# A minibinder against a Paracoccus DUF4123 domain-containing protein

The binder covers a mixed surface on this DUF4123 domain-containing protein from Paracoccus: a helical patch rich in nonpolar side chains, the strands beside it, and loops carrying charged residues. All structures and binding outcomes described here come from computation, not measurement.

Target sequence: MTRLEGLSPLDEQLGSFPKRAVIDLLEPLLFPPERPPSPEMPEGTPRAYAILDAAKLVNLSETLETSGLPHRCLFKGAAQETWGHVAPWLVALDQENRLTRRLFTQGEGPVGLWDLAPALYFTSTLGLHELWRHFRKFTRIEDEAGKWIYFRFWEAISIRMLYLSRDLPSAAAFFRPCPVLIAPVPREGACLIVSQSLSAPGMSPPPPALMETAP

Starting binder, 94 residues: MRRRREFVKYHLAFVLQAFQKTADSGGEVLFELAEVILELIESFSDPSDELVIKIRGVVERMRETKGTDPEEFRRDVKELVKLLRAYRRRLDRE

Predicted structure:
């Protein structure tokens, strides 16, 4: 796990770029040059995604609808109807999309979102539905008394704890579909970056201690 | 302030589970987890709080024992778990 420091968001009013603008440093990681599938790389280029925290973004579901980005709430059914306004949302990012740029912009004008720390970013060769099934397994954990509690896995402190515990099969499984995972820490001008060269052959799915079926 | 309290309780539950499942792992990993949870507790609670002072004291001992005295480090981990459970119970009552 690596910590990038000295990051500054875009200034949306001037379009200025500090020497270490966060988007300039993160863009090659999230949006590498596209390559078609080939015999050497049958899965092709990993695509960029985010988990967005609706509790930090007013009207996130409506914003996602108007953005044109593919998206899905990690809650479903009645839970989505009741709690979707404060739920985590999986989003497929597009480099040229206005919402994507707002996520890296400081919060003035029509809403720069960077300072709210609303997102966990990652890349994957899996599609939206497969990633949705994957991350739903981590929305709750079992405490030591056997009680299930909601786990906010997308927050930077949670990512740090998961990474530190990666010798556990369940924590390792969290990172497996994500060659690159980025947890912003805007208050510190930093990001936590987990890069995977890891493809441990024959890894089994973790025990369900960190997994959750949907409500 | 209920949202911040739930945030602390979530991470307490995770760290307590991790200590339970990785107790025989390397002392460096367990110490780093202890530092992370201490930082969170100190951001939420009064630093002069008696329980917070005890938690900090144990984490500071863990820094010294993590690579040098496995038996004493294991005792420090058990004491930290006891203190973290007490802290969580206090948050549950609020």
């Amino acid at each position: 796990m690596t910590r990038l420091e000295g990051l500054s968001p875009l200034d949306e009013q001037l379009g200025s770029f500090p020497k270490r603008a966060v988007i300039d440093l993160l863009e090659p990681l999230l949006f590498p040059p596209e390559r078609p599938p080939s015999p050497e790389m049958p899965e092709g280029t990993p695509r960029a995604y985010a988990i967005l925290d609706a509790a930090k973004l007013v009207n996130l579901s409506e914003t996602l609808e108007t953005s044109g980005l593919p998206h899905r709430c990690l809650f479903k059914g009645a839970a989505q109807e009741t709690w979707g306004h404060v739920a985590p949302w999986l989003v497929a990012l597009d480099q040229e999309n206005r919402l994507t740029r707002r996520l890296f912009t400081q919060g003035e004008g029509p809403v720069g979102l960077w300072d709210l720390a609303p997102a966990l970013y990652f890349t994957s060769t899996l599609g939206l539905h497969e990633l949705w099934r994957h991350f739903r397994k981590f929305t709750r954990i079992e405490d030591e008394a056997g009680k299930w509690i909601y786990f906010r896995f997308w927050e930077a402190i949670s990512i740090r704890m998961l990474y530190l515990s990666r010798d556990l099969p369940s924590a390792a499984a969290f990172f497996r579909p994500c060659p690159v995972l980025i947890a912003p820490v805007p208050r510190e001008g930093a990001c936590l970056i987990v890069s995977q060269s890891l493809s441990a052959p024959g890894m089994s799915p973790p025990p369900p201690a960190l997994m959750e079926t949907a409500p | 302030m209920r949202r911040r309290r739930e945030f602390v309780k979530y991470h307490l539950a995770f760290v307590l589970q991790a200590f339970q499942k990785t107790a025989d792992s390397g002392g460096e990993v367990l110490f780093e987890l202890a530092e992370v949870i201490l930082e969170l507790i100190e951001s939420f609670s009064d630093p002069s709080d008696e329980l917070v002072i005890k938690i900090r004291g144990v984490v500071e001992r863990m820094r010294e024992t993590k690579g040098t005295d496995p038996e004493e480090f294991r005792r420090d981990v058990k004491e930290l778990v006891k203190l973290l459970r007490a802290y969580r119970r206090r948050l549950d009552r609020e």

The binder's first and second helices meet the target's helical patch around Ile157 and Met161. The first also crosses the strands, while the fourth reaches target Glu144. Each trial makes one substitution in the current lead, initially the starting binder.

## The helical patch

Trial 1 puts tryptophan in place of binder Val36, and the predicted effect is detrimental. Valine sits against target Ile157, Arg160 and Met161, whereas the tryptophan variant cannot be placed on the target with confidence. The large indole probably does not fit.

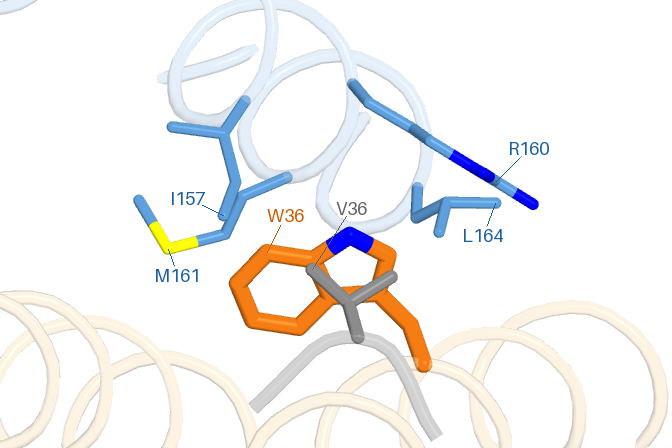
Tryptophan in place of Val36 near Ile157, Arg160, Met161 and Leu164, with the old side chain gray, the new one orange and target residues blue. Here and below, any dashes link polar atoms that lie close in one sampled model; only those that persist from model to model count as bonds in the text.

In trial 2, with methionine in place of binder His11, the modelled complex appears about as stable as the current lead's. Methionine keeps the packing against target Ile157 and Met161 but gives up the hydrogen bond to Ser158. Binder Tyr10 shifts from target Tyr150 and Arg152 toward Ile141 and Phe151, so gains and losses may cancel. His11 stays.

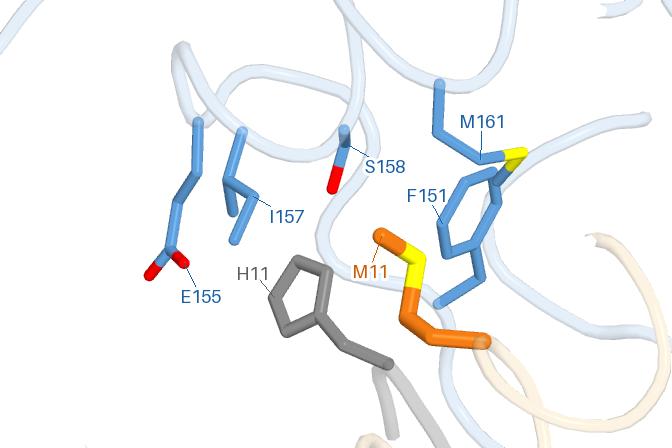
Methionine in place of His11, with target Ile157, Ser158 and Met161.

In trial 3, introducing glutamine in place of binder Glu32 is predicted to raise binding. Both side chains rest on target Leu164, so the contacts do not explain the gain. Plausibly, a neutral amide is easier than a carboxylate to shield from water beside a leucine. This variant becomes the current lead.

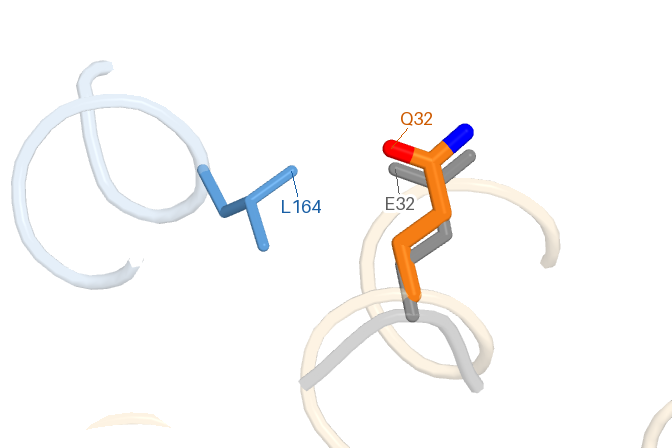
Glutamine in place of Glu32, beside target Leu164.

With phenylalanine in place of binder His11 in trial 4, the target is predicted to be engaged less well. The ring touches target Ile157, Ser158 and Met161 but cannot hydrogen bond to the serine, and binder Gln17 loses its bond to the backbone of target Glu142. Since methionine gives up the serine bond without a net cost, the larger, rigid ring is the likelier problem.

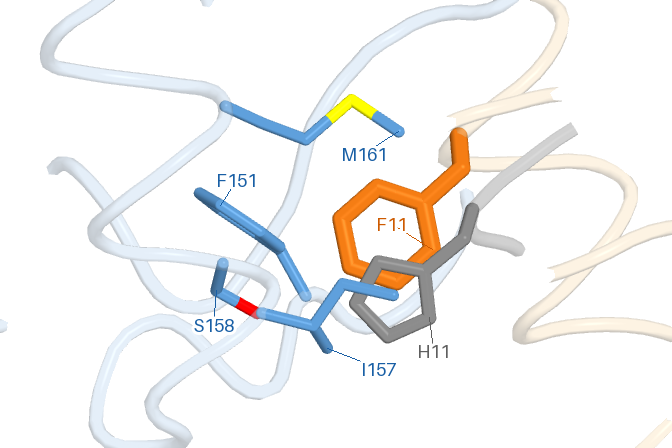
Phenylalanine in place of His11, with target Phe151, Ile157, Ser158 and Met161.

If methionine is introduced in place of binder Val36, as in trial 5, binding is expected to weaken. It meets the same target residues as valine, but the salt bridge from binder Glu39 to target Arg160 disappears. Together with the tryptophan result, this suggests little room for a longer side chain. Val36 stays.

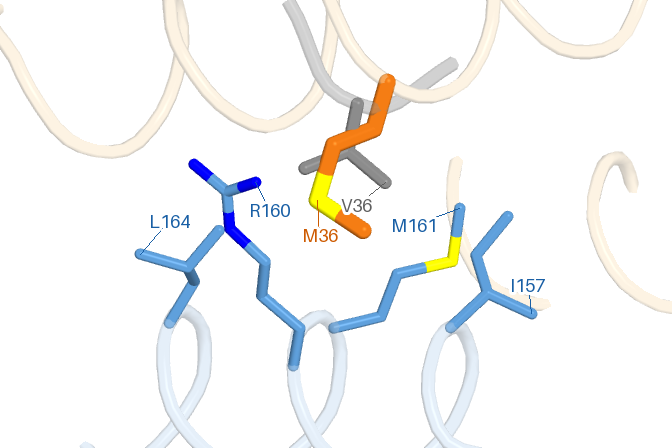
Methionine in place of Val36, with target Ile157, Arg160, Met161 and Leu164.

## The flanks at Glu144 and Leu164

Trial 6 swaps in phenylalanine in place of binder Arg88, which leaves predicted binding essentially unaltered. The salt bridge to target Glu144 gives way to packing on Asp143, which binder Ala13 now touches too. The bridge seems dispensable, perhaps because binder Arg85 also pairs with Glu144. Arg88 is retained.

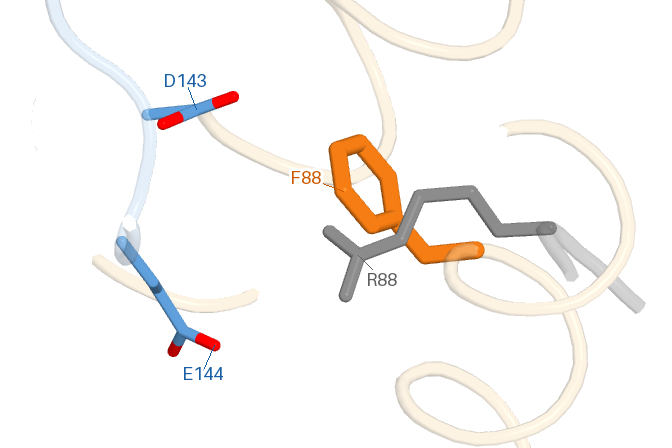
Phenylalanine in place of Arg88, near target Asp143 and Glu144.

Trial 7 tests isoleucine in place of binder Gln32, and the computed verdict is strongly detrimental. Glutamine lies against target Leu164, but with isoleucine no reliable binding arrangement emerges, leaving no contacts to explain the loss. Branching near the backbone may suit this site poorly compared with the flexible, polar-tipped glutamine or glutamate. Gln32 stays.

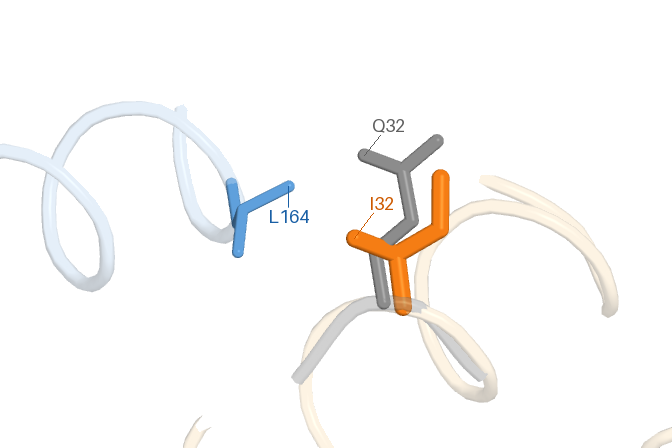
Isoleucine in place of Gln32, beside target Leu164.

In trial 8, carrying alanine in place of binder Arg85, the modelled complex looks as stable as before. The salt bridge to target Glu144 goes, and alanine makes no lasting contact. Binder Arg88 now bridges to target Asp143 and lies against Glu144, which may compensate. Arg85 is retained.

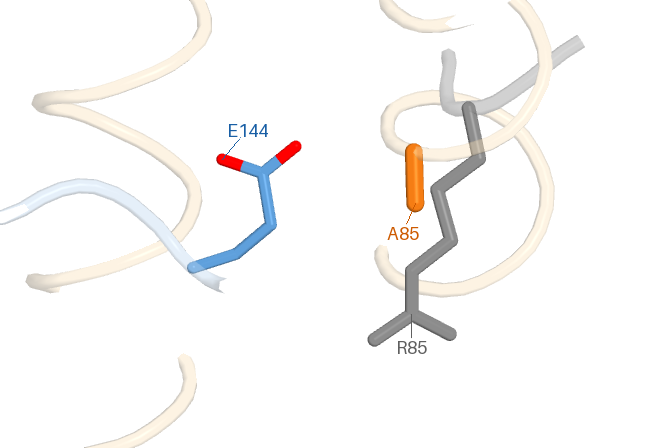
Alanine in place of Arg85, near target Glu144.

## Around Arg152 and Arg160

Introducing phenylalanine in place of binder Tyr10 in trial 9 lowers predicted binding. In the current lead, tyrosine rests on target Arg152 and hydrogen bonds to it. Without the hydroxyl, the ring lies instead against target Ile141, Ile149, Tyr150 and Phe151. That packing apparently does not make up for losing a polar group.

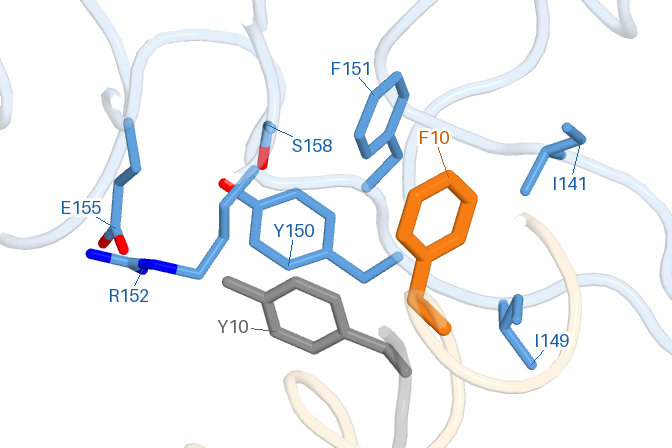
Phenylalanine in place of Tyr10, with target Ile141, Ile149, Tyr150, Phe151 and Arg152.

With aspartate in place of binder Glu39 in trial 10, predicted engagement of the target is worse. Glutamate forms a salt bridge with target Arg160, while aspartate holds no persistent contact. The charge is the same, so the shorter reach is the likely cause. Glu39 stays.

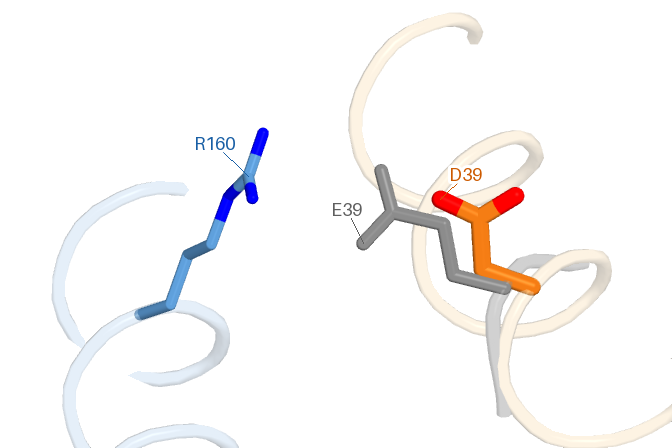
Aspartate in place of Glu39, near target Arg160.

If asparagine goes in place of binder Phe7, as in trial 11, binding is predicted to improve. Phenylalanine leans on target Glu155 and Ile157, whereas asparagine leaves the isoleucine and hydrogen bonds to Glu155. An amide is probably a better neighbor for this carboxylate than a nonpolar ring. The variant becomes the current lead.

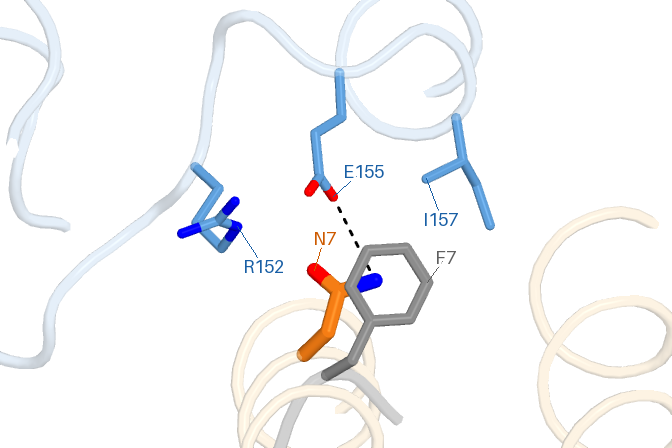
Asparagine in place of Phe7, with target Arg152, Glu155 and Ile157.

Swapped in for trial 12, histidine in place of binder Tyr10 boosts computed binding. Tyrosine here sits against target Tyr150 and Arg152. Histidine packs against Ile149 and Tyr150 and hydrogen bonds to the Tyr150 backbone. Given the phenylalanine result, the site seems to favor a ring that can hydrogen bond, though the partner need not be Arg152. His10 is carried forward.

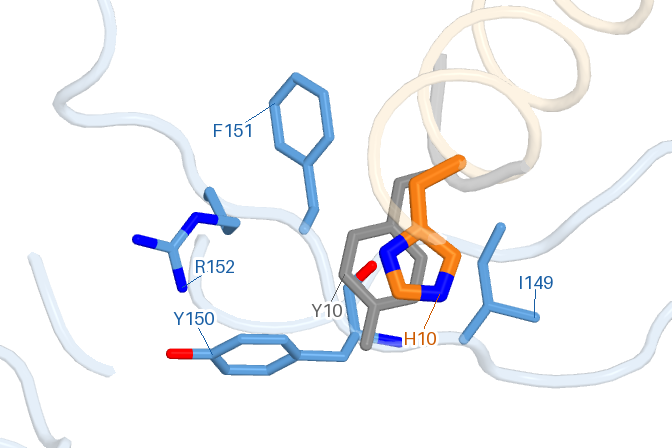
Histidine in place of Tyr10, with target Ile149, Tyr150, Phe151 and Arg152.

Trial 13 tests histidine in place of binder Arg3, and the predicted effect is inconsequential. Arginine lies near the like charge of target Arg152, while histidine has no consistent target contact. Any repulsion is presumably weak at this end of the helix. Arg3 remains.

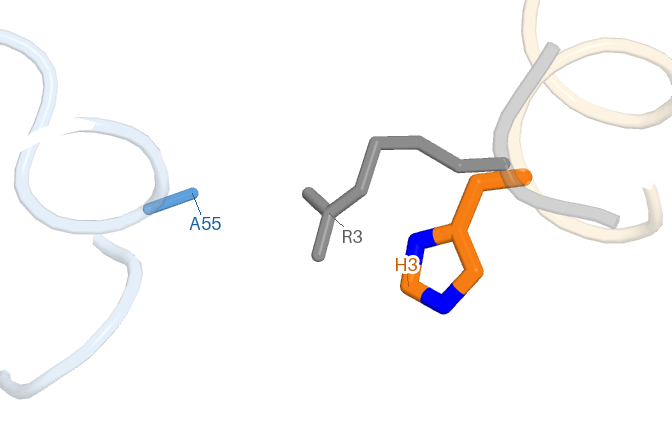
Histidine in place of Arg3, near target Ala55.

## The loops and periphery

In trial 14, with methionine in place of binder Gln17, the modelled complex appears more stable than the current lead's. A hydrogen bond to the backbone of target Glu142 is traded for packing against Asp143 and Leu168. Binder Ala13 gains contact with target Ile149, binder Gln20 with Glu144, and binder Ser25 hydrogen bonds to Asp167, although binder Arg88 loses its bridge to Glu144. The flexible nonpolar chain may help the helix settle against these loops. Met17 is carried forward.

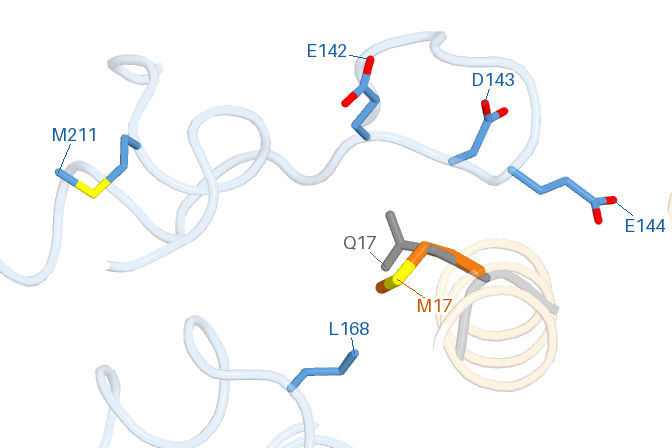
Methionine in place of Gln17, with target Glu142, Asp143, Glu144 and Leu168.

Introducing glutamate in place of binder Asp92 in trial 15 is expected to leave binding intact. Neither residue maintains contact with the target, so the extra length likely has nothing to act on. Asp92 stays.

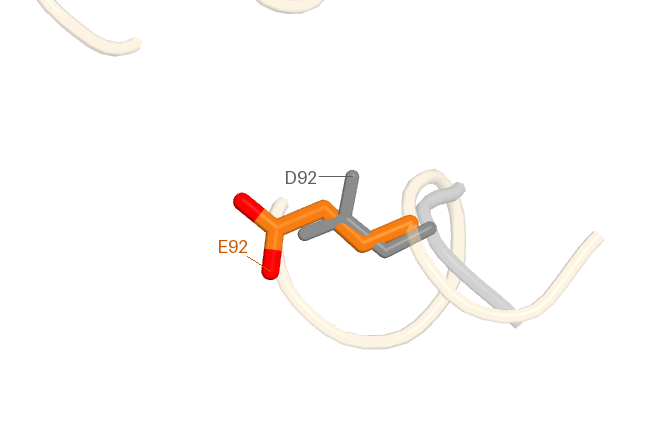
Glutamate in place of Asp92, with no target residue close enough to be drawn.

## What the target favors

The best design is the lead from trial 14, combining Asn7, His10, Met17 and Gln32. It is predicted to bind far better than the starting binder, and its interface is modelled with confidence.

Final binder: MRRRRENVKHHLAFVLMAFQKTADSGGEVLFQLAEVILELIESFSDPSDELVIKIRGVVERMRETKGTDPEEFRRDVKELVKLLRAYRRRLDRE

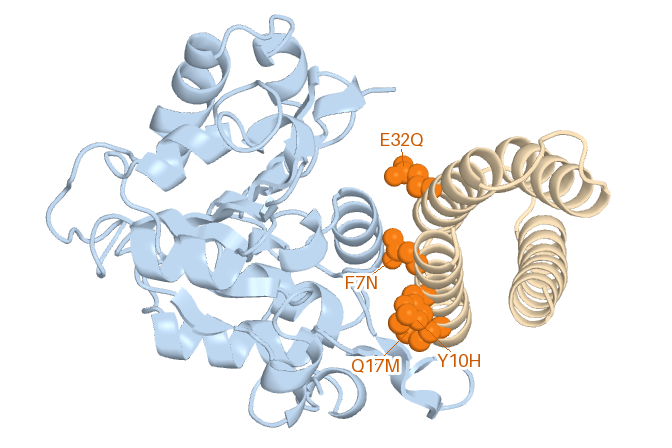
The whole final complex, with the target pale blue, the binder pale orange and the side chains that differ from the start as orange spheres.

The predictions favor a close nonpolar fit over target Ile157, Met161 and Leu164. Binder Phe14, Val15, Leu33 and Leu40 supply much of this packing, though none of them is varied here. Binder position 36 favors compact valine, and position 11 accepts histidine or methionine.

Around that core, the models prefer polar groups of the right shape and reach: binder Asn7 at target Glu155, His10 at the Tyr150 backbone, Glu39 at Arg160 and neutral Gln32 beside Leu164. Binder position 17 favors methionine reaching toward target Leu168. Binder Arg3, Arg85, Arg88 and Asp92 each tolerate the single substitution tried.

The predictions argue against longer side chains at binder position 36, phenylalanine at 7, 10 or 11, a shorter acid at 39 and, most strongly, isoleucine at 32.